The target is a bacteriophage protein from Enterobacterales, or possibly one domain of it: MEFTIKDIEYRAQKLDVFAQLKVSRKLLPLLAGILKDLRSGTVTIETALPGIAQSLSDISEEDLNAIIHPCLAMVSRKHGKTYNPIFTGGALMFDDIDLMAMLQIVGRVVGDSMGNFLRELQGSEPVALPAD

The starting design was a 73-residue minibinder: SPEERARMMRLRAALLFLLSALDIILDGIFALYMAAAGRPPTPEDEEEHRKIKRRLKKMIKKARERYEELEAQ

Here is the predicted structure of the unmutated complex.
Amino acid sequence: MEFTIKDIEYRAQKLDVFAQLKVSRKLLPLLAGILKDLRSGTVTIETALPGIAQSLSDISEEDLNAIIHPCLAMVSRKHGKTYNPIFTGGALMFDDIDLMAMLQIVGRVVGDSMGNFLRELQGSEPVALPAD
Amino acid sequence: SPEERARMMRLRAALLFLLSALDIILDGIFALYMAAAGRPPTPEDEEEHRKIKRRLKKMIKKARERYEELEAQ
């Protein structure tokens, strides 16, 4: 998948299936809670923060990095006609990727991986549609 | 304290992360919901989906603003 942040083009591969499972198990319940509040129209930053604080207390820093680092490892950014990895050897390769940009990148990878998983759960056309 | 400021920065960053991820997968969630209902979306379903997307984008914008305020301190 491809996306743009601050006029820089990025390209990302999908997370492997084990990483998708880990991310989904930790994040879907949180996202479902936020979605419920968005449907009701009662969510604000101030009302969401206590729940997020509790959920982050339940996730270790090691588990959080285990989600972030594989996501960053899937990403390259465009320079001329080539794409350069943004994360190698446990470090970001570009100084202009600040915390907000990093979160946008990780959020994009996570969201796309979970979105593909959710679409696959819908299924596709039956394999033997005309015969059945 | 510096430690409490750092904790608050991480918490707000985590909120932005979760909201941004939800923004990306929201169409997939809608599609899954319609598939489970066994029918195509009605105009009312499409409008509810649009309202949720609009509220989410507003919350992302506000969350980003609050993060930037704290960062500037």

The site was a mostly helical, hydrophobic surface. The binder's first helix lay against target residues including Leu31, Ile34, Leu49, Ile52 and Leu103, while its second helix covered the target's stretch from Leu38 to Glu46. All structures and binding effects here were computed, and confirming them would take experiments. Each step was compared with the best design up to that point, called the reference.

## Step 1: L18R and R66N

In the binder's first helix, Leu18 sat against the target's Leu30, Leu31, Ile34 and Ile52; in its second, Arg66 formed a salt bridge with target Glu46. With both swapped, the design was predicted to bind far worse. No reliable pose emerged. Burying a charge among hydrophobic side chains was the likelier problem, although the swaps were not separated.

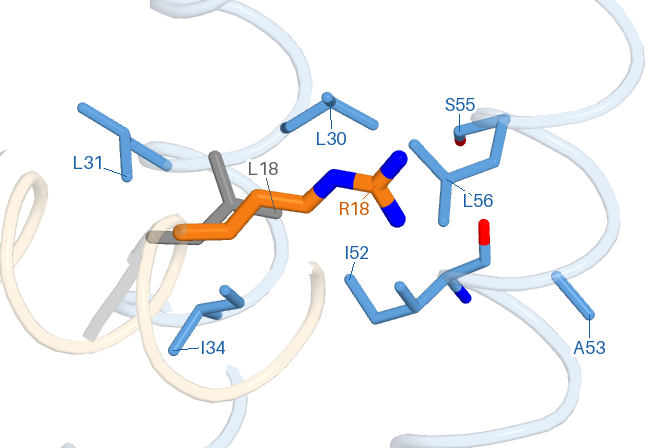
L18R overlaid on the reference pose, with the old side chain gray, the new one orange and target residues, including Leu30, Leu31, Ile34 and Ile52, blue. The close-ups each come from a single predicted structure, whose polar contacts are dashed; the discussion ignores those that don't recur across predictions.

## Step 2: A13M and A63F

The binder's Ala13 grazed target Leu99 and Leu103 from the first helix, and Ala63 rested on target Ile45 from the second. Enlarging both made predicted binding far worse. The binder could not be placed with confidence, so crowding at either position is only a guess.

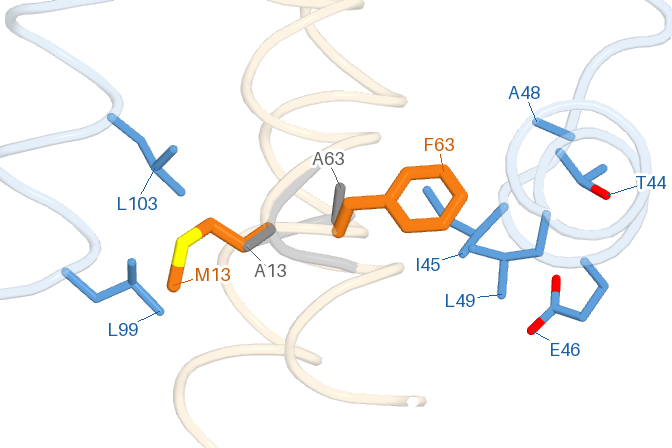
A13M and A63F overlaid on the reference pose, near target Ile45, Leu99 and Leu103.

## Step 3: R12V

Arg12, in the binder's first helix, leaned on target Leu49. The valine variant was predicted to bind far better and became the reference. Val12 kept that contact, while binder Leu15 gained target Ala48 and binder Ala63 lost target Ile45. A compact, uncharged side chain probably suited this hydrophobic patch, though such modest contact changes hardly explain the size of the gain.

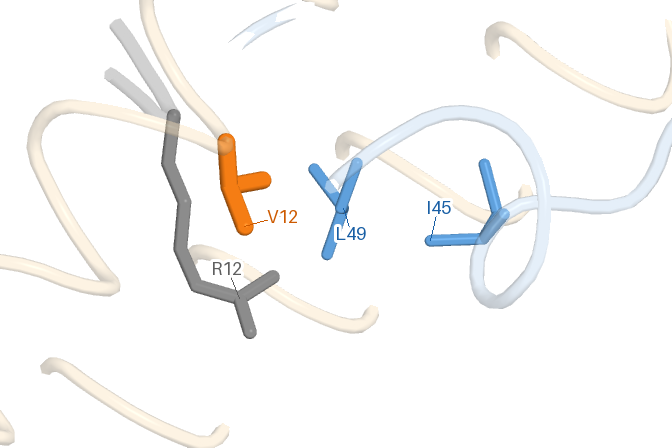
R12V beside target Ile45 and Leu49.

## Step 4: A13V

This swap changed only the binder's Ala13, which lay just within reach of target Leu99 and Leu103. The prediction was for worse binding. Val13 made fuller contact with both leucines, but its extra bulk may have disturbed the fit, and valine is also less suited to a helix than alanine.

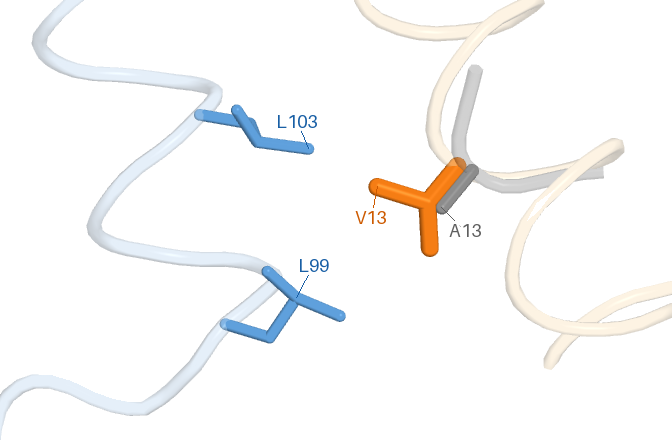
A13V beside target Leu99 and Leu103.

## Step 5: S20W and G28P

On the binder's first helix, Ser20 had no consistent target partner and Gly28 only brushed target Leu118 and Gln122. Together the swaps were predicted to bind better, and both were carried forward. Trp20 lay on the target's Met100, Leu103 and Gln104, and Pro28 on its Gly115, Leu118 and Arg119. Either could have helped by covering more surface, apparently enough to offset proline's usual cost in a helix.

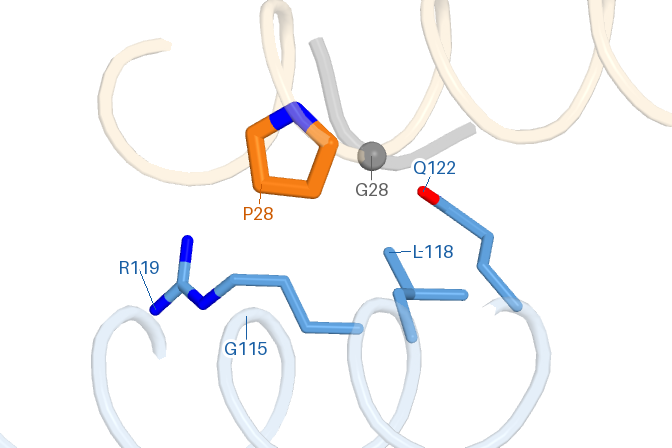
G28P with target Gly115, Leu118, Arg119 and Gln122.

## Step 6: I52T

Ile52, in the binder's second helix, touched target Leu35 and Arg39. Threonine left predicted binding about the same, so the reference stood. Thr52 kept only the Arg39 contact, suggesting that reaching Leu35 from here mattered little.

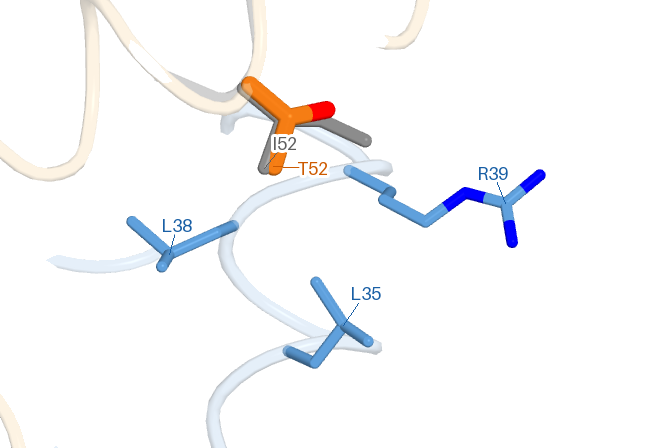
I52T near target Leu35, Leu38 and Arg39.

## Step 7: A13W

In the current reference, binder Ala13 skimmed target Leu99, Met100 and Leu103. With tryptophan there, the design was predicted to bind worse. Trp13 pressed against both leucines, while binder Trp20 lost target Met100. Taken with the valine result, this suggested a position with little room to spare.

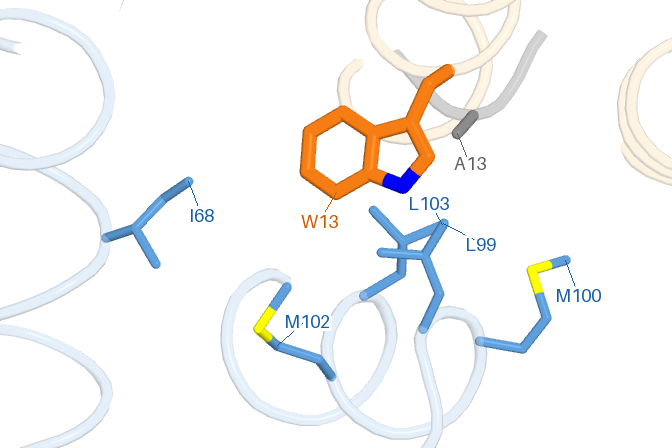
A13W among target Leu99, Met100, Met102 and Leu103.

## Step 8: A31T

The binder's Ala31, late in the first helix, made glancing contact with target Gln122. Predicted binding was essentially unchanged, and the swap was not kept. Thr31 settled against Gln122, while binder Ile52 lost target Leu35. Touching a flexible polar residue at the rim was probably worth little.

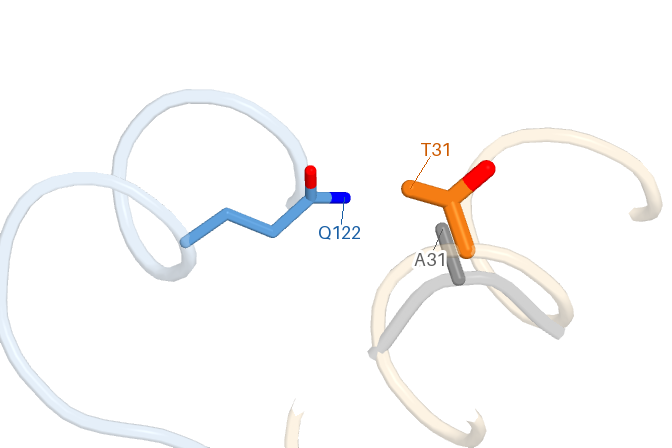
A31T beside target Gln122.

## Step 9: L32F

Next along the binder, Leu32 rested on target Leu121 and Gln122. The phenylalanine variant was predicted to bind about as well, and leucine stayed. The ring found the same partners, so its extra size seemed to add nothing. Elsewhere, binder Ala63 lost target Ile45.

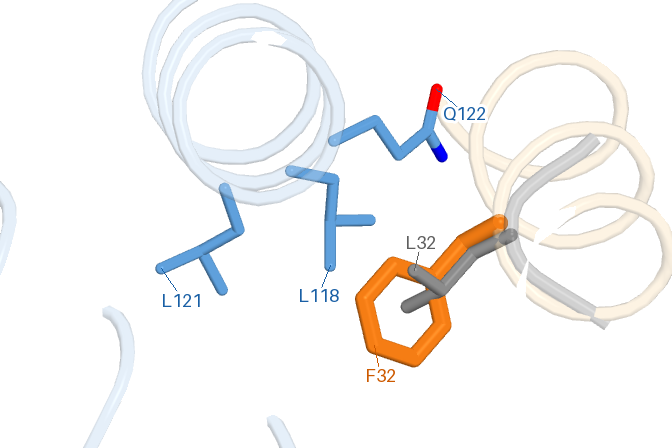
L32F with target Leu118, Leu121 and Gln122.

## Step 10: A21V

Midway along the binder's first helix, Ala21 scarcely reached the target's Leu31, Gly107, Gly111 and Met114. Valine gave better predicted binding, and this design became the reference. Val21 fitted against target Leu31, Gly107 and Val110. Glycines leave hollows on a helix surface, and valine plausibly filled one that alanine had left open.

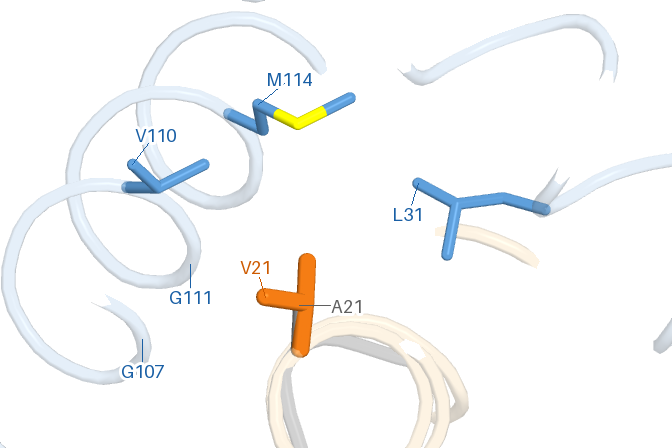
A21V among target Leu31, Gly107, Val110, Gly111 and Met114.

## Step 11: W20Q and I24A

Binder Trp20 lay on target Leu103 and Gln104, and binder Ile24 on target Arg108 and Gly111. Shrinking both made little difference to predicted binding, and neither swap was kept. Gln20 only grazed Gln104, Ala24 retained Gly111, and binder Pro28 lost target Gly115. Neither large side chain seemed essential, which hints, without proving it, that proline contributed more in step 5.

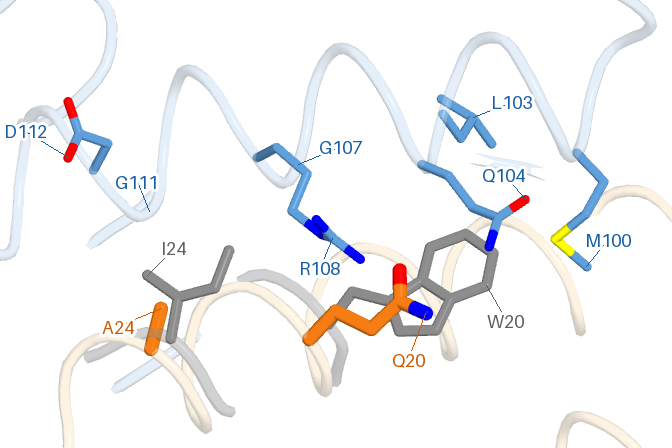
W20Q and I24A near target Leu103, Gln104, Arg108 and Gly111.

## Step 12: F17I and P28K

The binder's Phe17 nestled among target Leu27, Leu103, Val106 and Gly107, while its Pro28 met target Gly115, Leu118 and Arg119. This pair was predicted to bind far worse. Ile17 kept only Leu103 and Val106, Lys28 brought a positive charge close to Arg119, and binder Leu32 lost target Leu121. An underfilled pocket, charge repulsion or both could have been responsible.

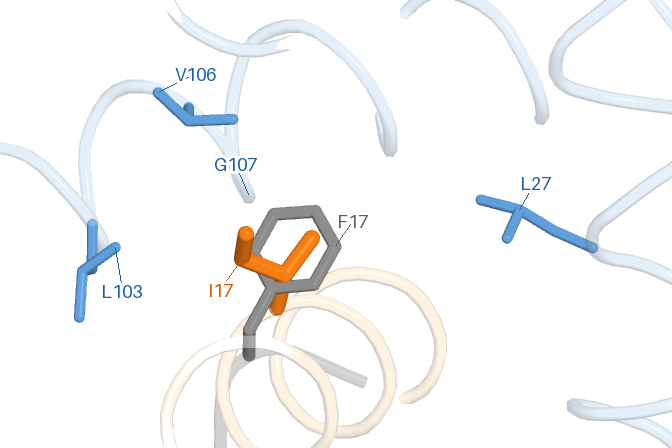
F17I with target Leu27, Leu103, Val106 and Gly107.

## Step 13: Y33E

Tyr33, in the binder's first helix, made no lasting contact with the target. Predicted binding held about level with glutamate, so the reference was retained. Glu33 formed a salt bridge with target Arg39, but binder Glu48 lost its own bridge to that residue, probably an even trade.

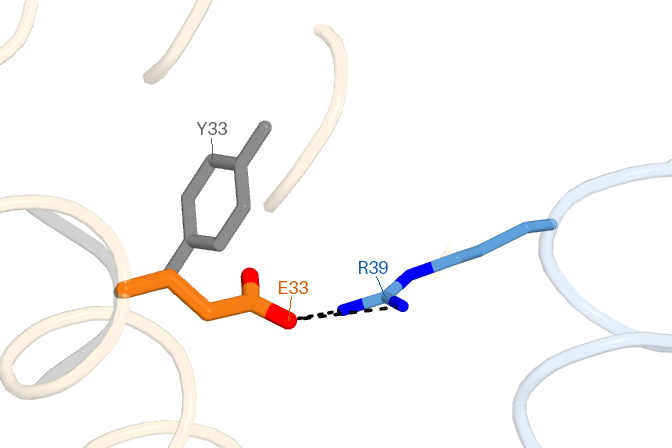
Y33E beside target Arg39.

## Step 14: M59L and A63V

On the binder's second helix, Met59 covered the target's loop residues Val43 and Thr44, and Ala63 touched target Ile45. The variant was predicted to bind much like the reference and was set aside. Both new residues kept the same partners, suggesting that this patch accepted modest hydrophobic changes.

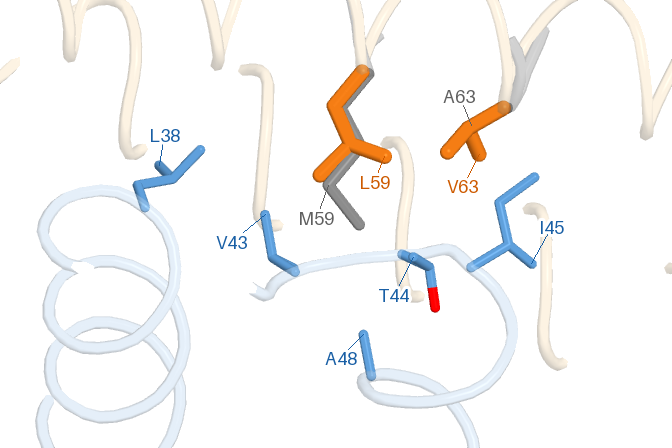
M59L and A63V near target Val43, Thr44 and Ile45.

## Step 15: W20F

This swap replaced only the binder's Trp20, which contacted target Leu103 and Gln104. No real change in binding was predicted, and tryptophan stayed. Phe20 held both contacts and added target Met100, while binder Phe17 lost target Leu103. As with glutamine, position 20 appeared tolerant.

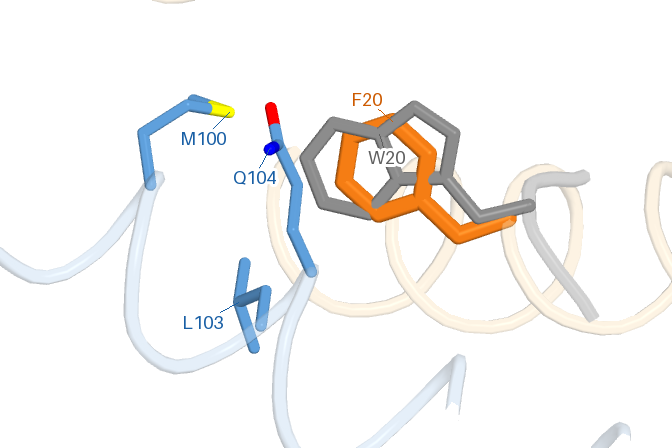
W20F with target Met100, Leu103 and Gln104.

## Step 16: R66I

The binder's Arg66 was still paired with target Glu46. With isoleucine, predicted binding was about the same, and the swap was not adopted. Ile66 gave up the salt bridge and, along with binder Met59, picked up target Ile45. The bridge thus looked replaceable, pointing further toward L18R as the trouble in step 1.

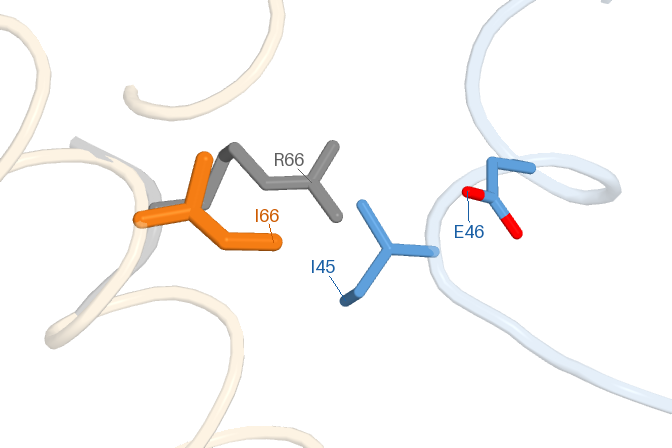
R66I beside target Ile45 and Glu46.

## Step 17: L22K

Leu22, in the binder's first helix, lay against target Ile34 and Leu35. The lysine variant was predicted to bind far worse. Lys22 found no stable partner and the binder shifted: its Leu11 lost target Ile52 and Ala53, and its Arg5 paired with target Glu61. The move probably avoided burying a charge on a hydrophobic surface.

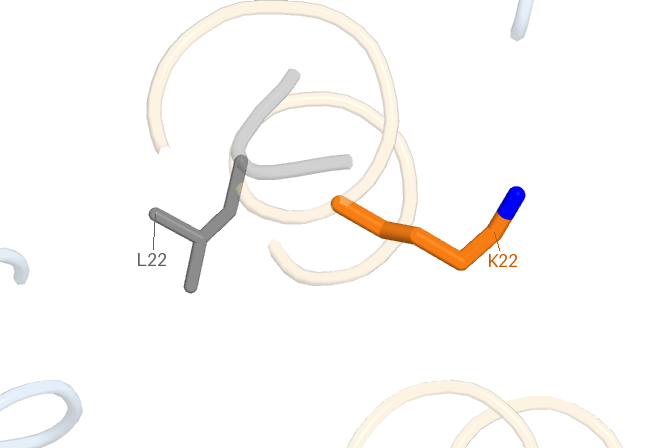
L22K, with the previous binder overlaid on the variant's pose and no target residue near enough to draw.

## The resulting design

The best design overall came from step 10, carried R12V, S20W, A21V and G28P, and was predicted to bind far better than the start: SPEERARMMRLVAALLFLLWVLDIILDPIFALYMAAAGRPPTPEDEEEHRKIKRRLKKMIKKARERYEELEAQ

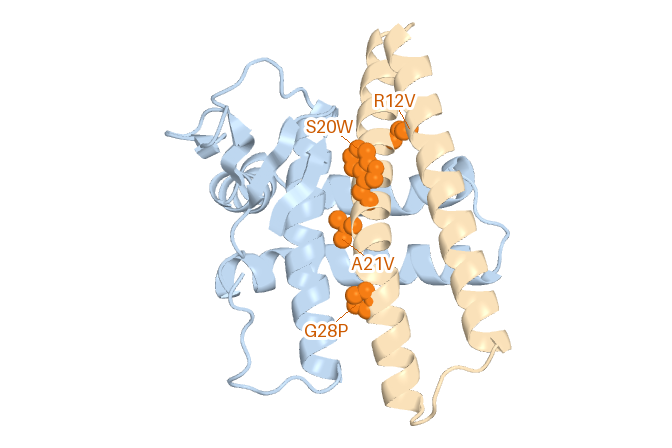
The whole final complex, with the target pale blue, the binder pale orange and the side chains changed by R12V, S20W, A21V and G28P as orange spheres.

For this target, the predictions favored a continuous hydrophobic face on the binder's first helix, built from Leu11, Leu15, Phe17, Leu18, Val21, Leu22 and Ile25 and extended by Pro28, Ile29 and Leu32. Valine was preferred to arginine at position 12 and to alanine at 21, while position 13 did best as alanine. Phe17 and Pro28 looked worth keeping, though each was changed only alongside another swap.

On the binder's second helix, Arg55 hydrogen-bonded to the backbone of target Leu38 and Arg39, and Leu56 rested on that leucine, but neither was varied. Binder positions 20, 24, 31, 32, 33, 52, 59, 63 and 66 each accepted an alternative with little predicted effect, and adding or removing a salt bridge at the rim could leave the outcome level. Above all, the predictions favored keeping charge away from binder positions 18 and 22, avoiding bulk at 13, and probably avoiding a positive residue opposite the target's Arg119.